The target was the Arm DNA-binding domain-containing protein from Acetobacter.

Target sequence, possibly a single domain of the protein: MLTDTGVKTAKARDKAYRLADSEGLFIHVMPTGKKFWRMRYRSSGKEQTLTFGPSPSVSLREAQWYAR

Starting nanobody binder, numbered sequentially along the chain: QVQLQESGGGLVQPGGSLRLSCAASGSVESIEAMGWYRQPPGKQREWVATINKLGITLYADSVKGRFAISRDNAKNTVYLQMNDLKPEDTAVYYCNAYLEYDESWGQGTQVTVSS

Here is the predicted structure of the unmutated complex.
């Protein structure tokens, strides 16, 4: 489960990485330091990724709301 | 590679409306979502709206109820309908496409709301 502070303070790394929340929601942290709210979901038997928008403009609470 | 071309900007009176368009070409199947950002004079680029593969739309608080993002999948084009425009909406508007590890940007289109 993520917190607002945990998302805000997440630092860029050499490679993109993900920090998981719940319901398949995660924050995707790019090497540039940009952060995108995304969610894993299944469609046609395949796992796919859905994008909601950037952190912090899209809040943790909003992202969790859309991921339900 | 995804290329984005914006259009529809211009000069408009307060209270007026404009519709921006953004046509995507190239590897369009790799696009996870499209959206709009804007850069007001002398300020940092700020997020405006996103529309994703499932058609879910999200908006910045400053534009909720006035702007509407939509998509025409047959044309690989997203639109931003901007209503009840205010001088504060004056900015260069940029279309973006979210890719798996990166994003692609258009060149921007100027919107000026002048009283």
């Amino acid at each position: 489960m993520l917190t607002d502070t945990g998302v805000k303070t997440a630092k860029a790394r050499d490679k993109a990485y993900r920090l998981a929340d719940s319901e398949g929601l995660f924050i995707h942290v790019m090497p540039t330091g940009k952060k995108f709210w995304r969610m894993r979901y299944r469609s046609s038997g395949k796992e796919q990724t859905l994008t909601f928008g950037p952190s912090p403009s899209v809040s943790l609470r909003e992202a969790q709301w859309y991921a339900r | 590679q995804v290329q984005l071309q914006e259009s529809g900007g211009g000069l408009v009176q307060p209270g007026g409306s404009l519709r921006l368009s953004c046509a995507a070409s190239g590897s369009v199947e790799s696009i996870e979502a499209m959206g709009w950002y804007r850069q007001p004079p002398g300020k940092q680029r700020e997020w405006v709206a996103t529309i994703n593969k499932l058609g879910i739309t999200l908006y910045a608080d400053s534009v909720k109820g006035r702007f509407a993002i939509s998509r025409d999948n047959a044309k690989n084009t997203v639109y931003l309908q901007m209503n009840d425009l205010k001088p504060e909406d004056t900015a260069v508007y940029y279309c973006n496409a979210y890719l798996e590890y990166d994003e692609s940007w258009g060149q921007g289109t100027q919107v000026t709301v002048s009283s």

All structures and binding effects described here were predicted by a model, and none is an experimental result.

## Mutant 1: Y98K

The Y98K mutant was predicted to bind much more weakly than the starting design. Tyr98, in the binder's CDR3, had packed against target Phe36 and Thr51, and with lysine the model found no reliable binding arrangement. A flexible, charged chain was probably a poor replacement for a ring on this strand surface. The starting design remained the running best.

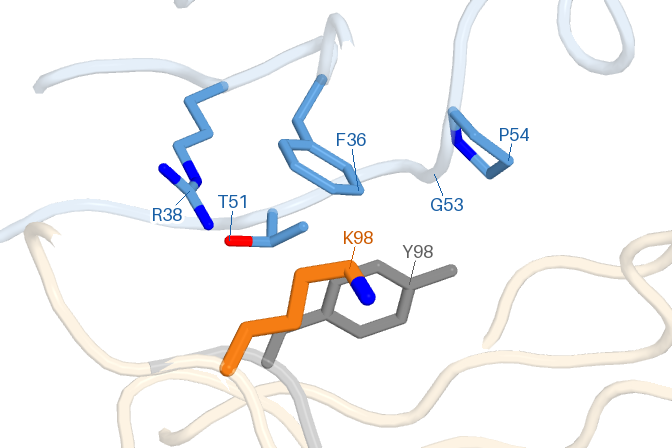
Y98K near target Phe36, Arg38 and Thr51, with the old side chain in gray, the new one in orange and target residues in blue. These views use one predicted model apiece and draw its polar contacts as dashes; the discussion ignores those that don't recur across predictions.

## Mutant 2: E32W

With E32W in CDR1, the binder was predicted to bind more tightly, and this mutant became the running best. Glu32 had made a hydrogen bond to target Thr51, whereas Trp32 lay against target Arg38 and Thr49. The broad indole ring plausibly suited the long arginine side chain. In CDR2, binder Thr50 also gained a hydrogen bond to the backbone of target Phe52, and binder Leu54 reached target Tyr41.

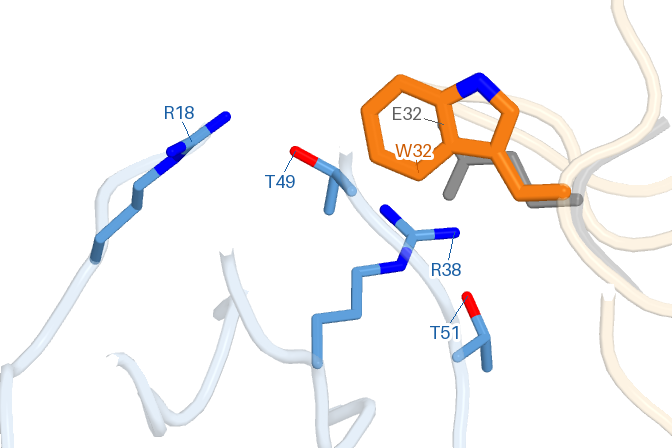
E32W with target Arg18, Arg38, Thr49 and Thr51.

## Mutant 3: E103F

The CDR3 substitution E103F left the binder less likely to bind, by the model, and was dropped. Glu103 had formed a salt bridge with target Lys34. Phenylalanine rested against Lys34 and Phe36 of the target but could not pair with the charge, and binder Thr50 lost its hydrogen bond. The new nonpolar contact apparently did not make up for these losses.

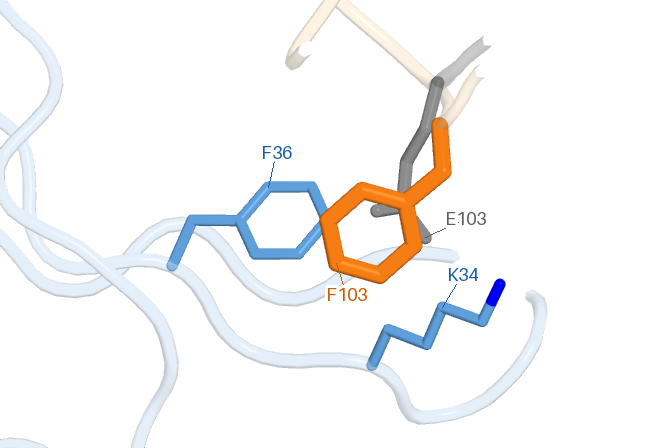
E103F with target Lys34 and Phe36.

## Mutant 4: L58V

Predicted binding was essentially unchanged by L58V, so the running best stood. Leu58 in CDR2 had touched a hydrophobic patch of target Phe52, Val58 and Tyr66. The shorter valine kept both aromatic partners but not target Val58. The hydrogen bond from binder Thr50 disappeared here too, suggesting that it was not decisive by itself.

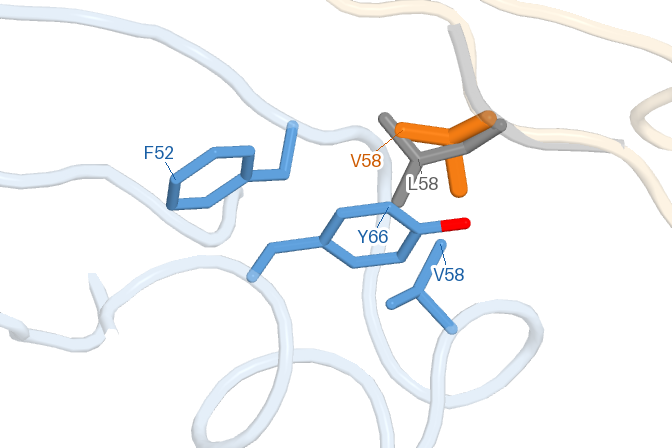
L58V with target Phe52, Val58 and Tyr66.

## Mutant 5: L58I

The L58I mutant was predicted to bind about as tightly as the running best and was not adopted. Like valine, isoleucine retained target Phe52 and Tyr66 while losing target Val58. The patch seemed to accept any of these branched aliphatic side chains, provided its two rings stayed in contact.

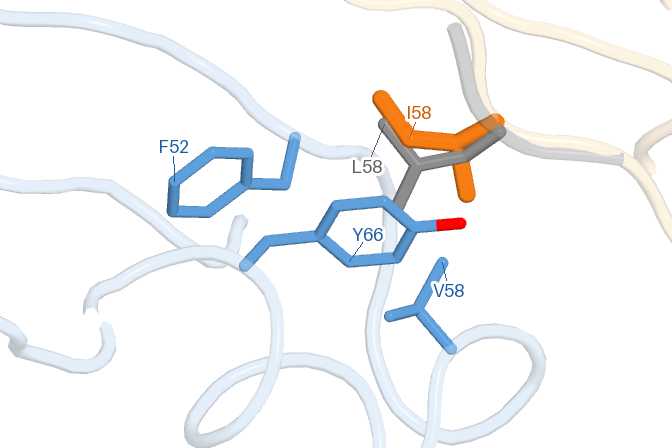
L58I with target Phe52, Val58 and Tyr66.

## Mutant 6: E100R

Reversing a CDR3 charge with E100R made little difference to predicted binding, and Glu100 was retained. Both residues hydrogen-bonded to target Arg38 through their own backbone, which may explain the tolerance. Arginine brought a positive charge close to target Arg18, while binder Tyr37 gained a contact with target Pro54.

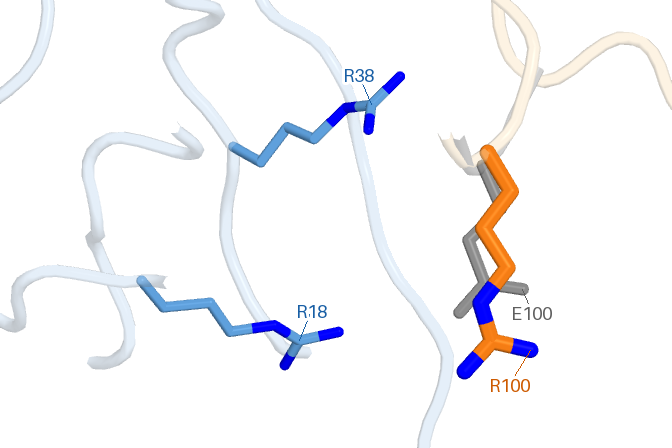
E100R with target Arg18 and Arg38.

## Mutant 7: L54K

L54K, in CDR2, was predicted to tighten binding and joined E32W in the running best. Lysine lay against target Tyr41 and Leu50, just as leucine had, so the contacts did not explain the gain. Its hydrocarbon stem may have preserved the packing while its charged tip faced solvent.

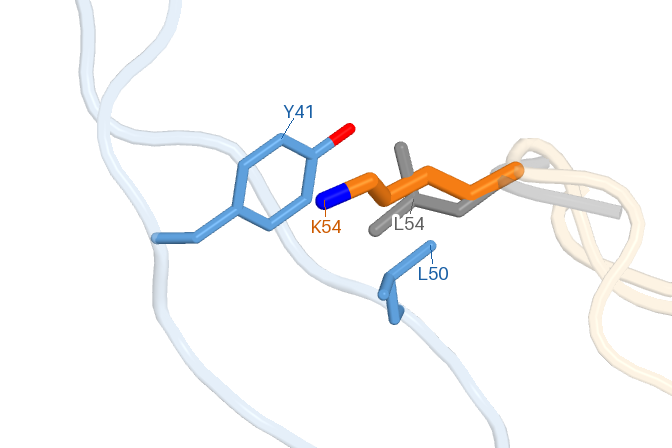
L54K with target Tyr41 and Leu50.

## Mutant 8: L58G and Y101I

Together, L58G and Y101I made the binder far less likely to bind, by the model, and neither was kept. Binder Leu58 had covered target Phe52, Val58 and Tyr66, and Tyr101 in CDR3 had rested on target Ala16 and His28. No dependable complex was obtained for the mutant. Removing one side chain and replacing the other's ring could each have cost packing, but their effects could not be separated.

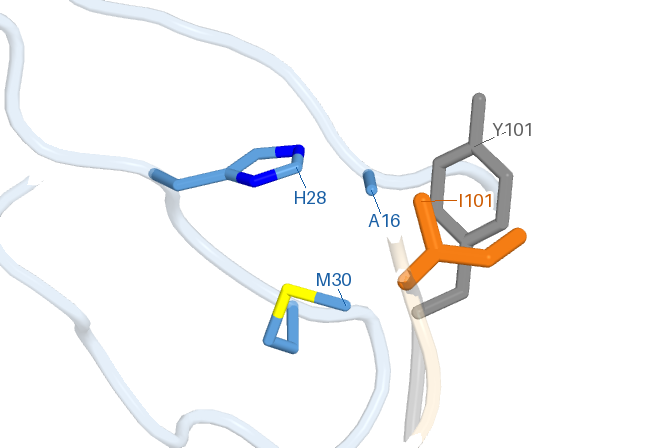
Y101I with target Ala16, His28 and Met30.

## Mutant 9: Y98W

Y98W was predicted to weaken binding greatly and was rejected. The contacts of binder Tyr98 with target Phe36 and Thr51 gave way to an uncertain placement of the whole binder. Since both lysine and tryptophan fared badly, the site probably required something specific to tyrosine, such as its size and shape, beyond aromatic character.

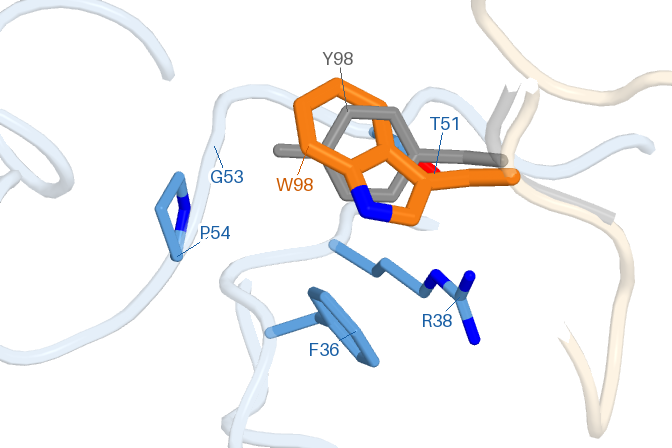
Y98W with target Phe36, Arg38, Thr51, Gly53 and Pro54.

## Mutant 10: K53L

The model gave the K53L mutant roughly the same likelihood of binding as the running best, which stayed in place. At this CDR2 position, lysine and leucine each only grazed target Leu50. Added hydrophobicity presumably had too little target surface within reach to matter.

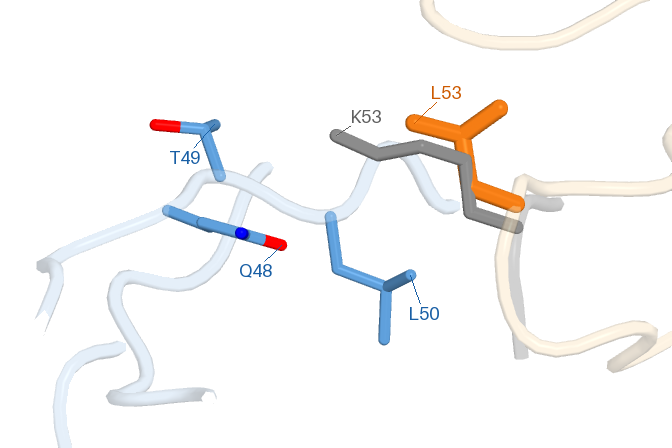
K53L with target Gln48, Thr49 and Leu50.

## Mutant 11: K54F

With K54F, predicted binding was much weaker, and Lys54 was retained. Phenylalanine still contacted target Tyr41 and Leu50, so a change of partners could not account for the drop. Across the three residues tried, flexible lysine ranked above leucine and the rigid ring came last, hinting that this spot did not reward hydrophobic bulk.

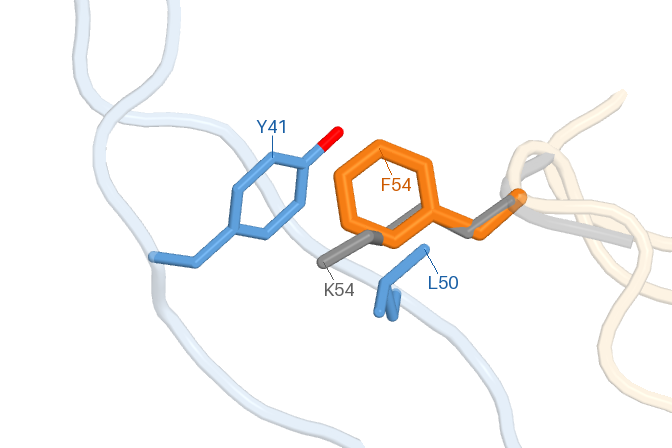
K54F with target Tyr41 and Leu50.

## Mutant 12: N52M and L58Y

The CDR2 double mutant N52M and L58Y was predicted to bind far more weakly and was set aside. Binder Asn52 had packed against target Leu50 and hydrogen-bonded to the backbone of target Thr51, while binder Leu58 had occupied the hydrophobic patch. The model could not settle on a bound structure. Methionine lacked the amide for that bond and tyrosine may have crowded the patch, but either or both could have been responsible.

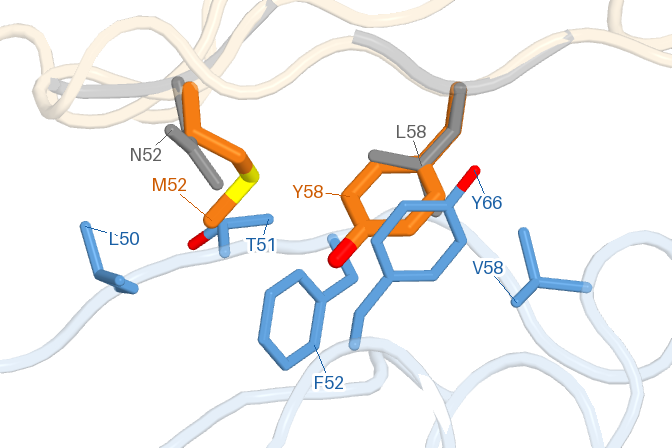
N52M and L58Y laid onto the earlier design's pose, with target Leu50, Thr51, Phe52, Val58 and Tyr66.

## Mutant 13: A33G and K53R

Combining A33G with K53R gave a mutant predicted to bind more tightly, and both were carried into the running best. Ala33 in CDR1 had touched target Thr51, whereas glycine made no consistent target contact. Arg53 formed a hydrogen bond to the backbone of target Thr49, where lysine had only brushed target Leu50.

Binder Trp32 also gained packing against target Leu50 and a backbone-to-backbone hydrogen bond with target Thr51, and binder Ile56 reached target Phe52. Removing the methyl group may have let CDR1 settle against the strand while arginine anchored CDR2, although neither substitution was tested alone.

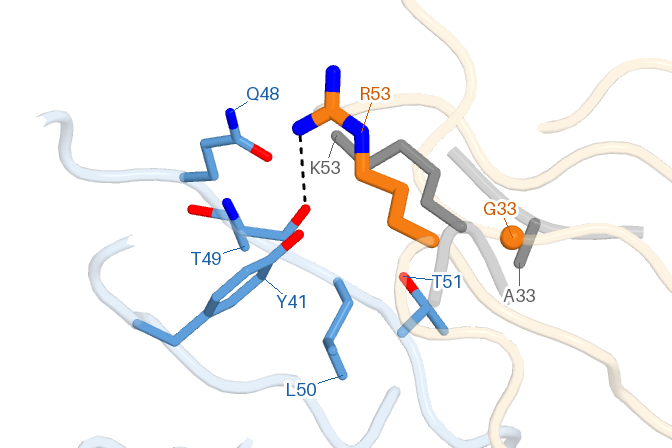
A33G and K53R with target Tyr41, Gln48, Thr49, Leu50 and Thr51.

## Mutant 14: Y98L

By the model, Y98L made binding much less likely, and it was discarded. Leucine yielded no trustworthy complex, in place of the packing of binder Tyr98 against target Phe36 and Thr51. Charged, larger aromatic and aliphatic replacements had now all fared poorly, consistent with a need for tyrosine's particular ring, and perhaps its hydroxyl.

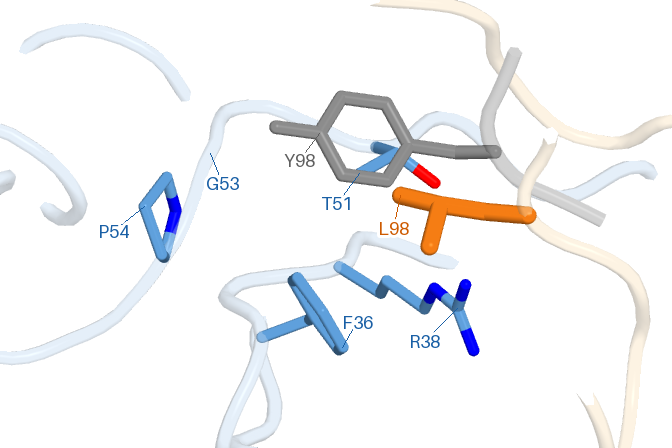
Y98L with target Phe36, Arg38, Thr51, Gly53 and Pro54.

## Mutant 15: N52W

The N52W mutant was predicted to bind much more weakly than the running best and went no further. Its position on the target was unresolved. Tryptophan was probably too large for the space binder Asn52 occupied beside target Leu50, and unable to reproduce its hydrogen bond to the target Thr51 backbone.

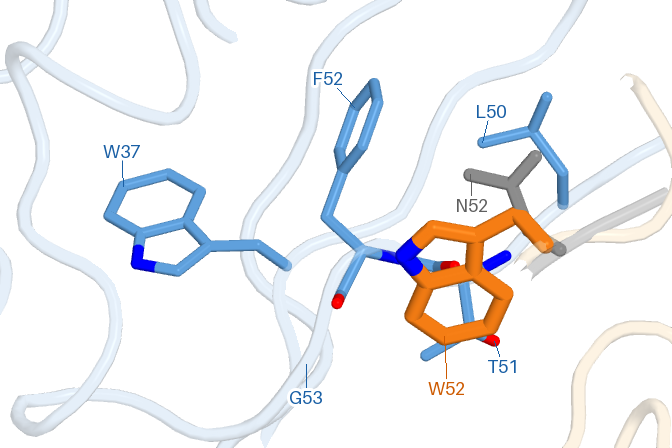
N52W laid onto the earlier design's pose, with target Trp37, Leu50, Thr51, Phe52 and Gly53.

## Mutant 16: E103R

A large drop in predicted binding followed E103R, so glutamate stayed. In the running best, Glu103 paired with target Lys34 and also touched target Phe36; with arginine, no convincing complex emerged. Placing a positive charge beside the lysine probably turned attraction into repulsion, consistent with the milder loss seen for neutral phenylalanine.

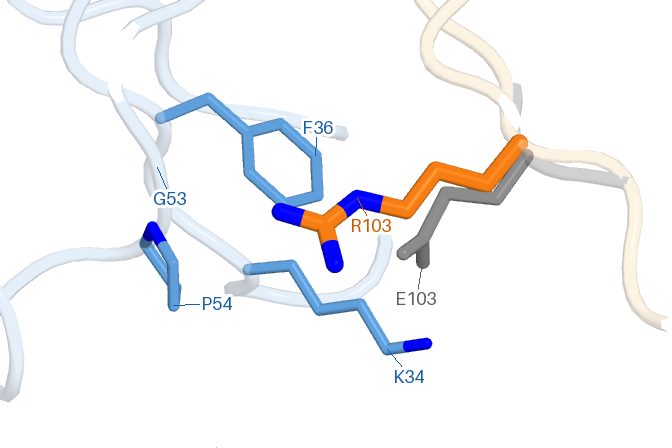
E103R laid onto the earlier design's pose, with target Lys34, Phe36, Gly53 and Pro54.

## Mutant 17: N52D

N52D left the binder far less likely to bind, by the model, and was not kept. No reliable bound arrangement was found, although aspartate closely matches asparagine in size. It carries a charge and lacks the amide hydrogen-bond donor, suggesting that the site beside target Leu50 and the Thr51 backbone required the right polar group as well as a compact shape.

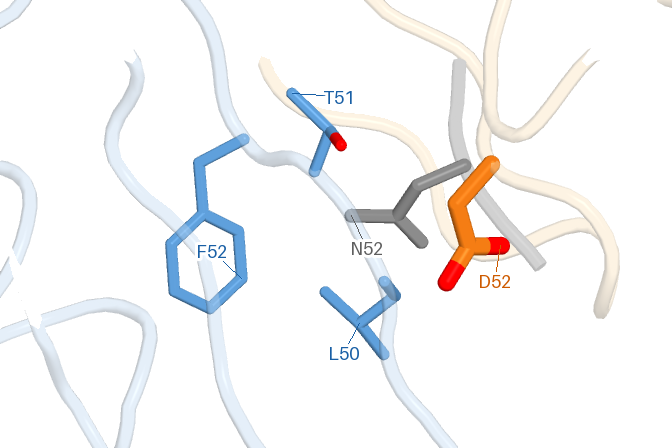
N52D with target Leu50, Thr51 and Phe52.

## Mutant 18: W32N and N52M

Pairing W32N with N52M was predicted to weaken binding sharply, and the running best was unchanged. Binder Asn32 kept the contact with target Thr49 and the backbone bond with target Thr51, and added another hydrogen bond to Thr51, but lost tryptophan's packing against target Arg38 and Leu50. Binder Met52 touched target Leu50, Thr51 and Phe52 without asparagine's hydrogen bond.

Contacts of binder Ile56 with target Phe52 and binder Glu103 with target Phe36 also vanished. The losses at both substituted positions plausibly contributed, but their shares were unknown.

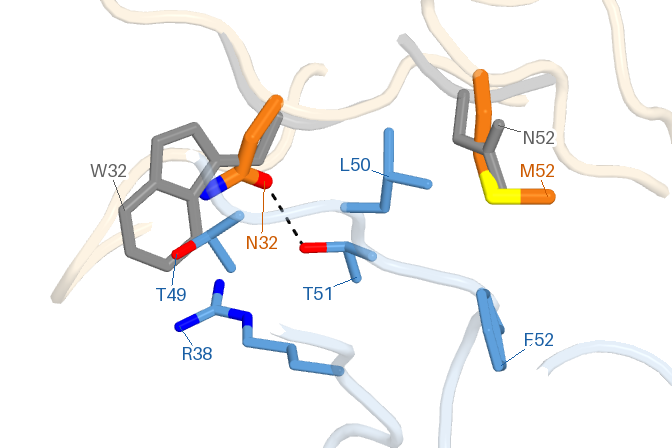
W32N and N52M with target Arg38, Thr49, Leu50, Thr51 and Phe52.

## Mutant 19: L99F

L99F in CDR3 had no appreciable effect on predicted binding and was not adopted. Leucine and phenylalanine both hydrogen-bonded to target Arg38 through the binder's backbone. As at position 100, the main chain appeared to matter more than the side chain.

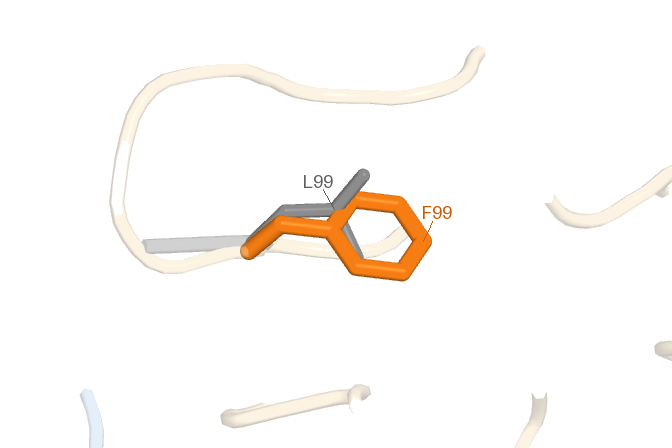
L99F, with no target residue close enough to be drawn.

## Final design and target preferences

The best design overall was mutant 13, carrying E32W, A33G, L54K and K53R. It was predicted to bind far more tightly than the starting design, with a confidently modelled interface.

Final sequence: QVQLQESGGGLVQPGGSLRLSCAASGSVESIWGMGWYRQPPGKQREWVATINRKGITLYADSVKGRFAISRDNAKNTVYLQMNDLKPEDTAVYYCNAYLEYDESWGQGTQVTVSS

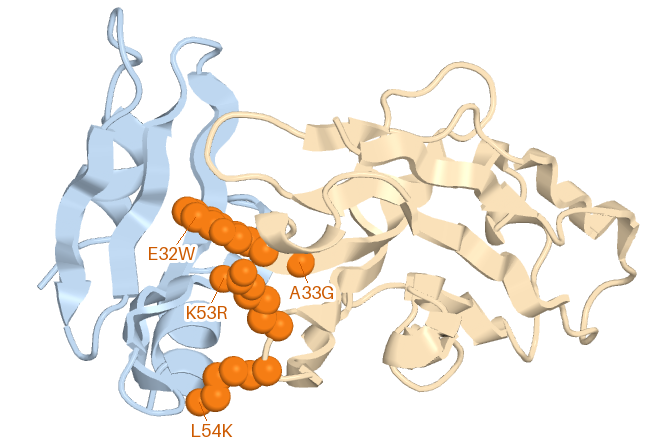
The whole final complex, with the target in pale blue, the binder in pale orange and side chains that differ from the start as orange spheres.

The predictions favored a binder that combined packing with backbone hydrogen bonds along the target strand from Thr49 to Phe52. On the binder, this meant a broad ring at position 32, a compact neutral amide at 52, and glycine at 33 together with arginine at 53. Lysine was preferred at 54, beside target Tyr41 and Leu50. In CDR3, the model favored tyrosine at 98 against target Phe36 and Thr51, and a negative charge at 103 opposite target Lys34.

Binder position 58 accepted leucine, isoleucine or valine against target Phe52 and Tyr66, while 99 and 100 bound through their backbone and tolerated the changes tried. Binder Trp47, against target Pro54, Ser57 and Val58, and binder Lys64, paired with target Glu62, also formed part of the interface but were never varied.

The predictions argued against replacing binder Tyr98 or Asn52, even with similar residues, against phenylalanine at 54, and against removing or, especially, reversing the charge at 103.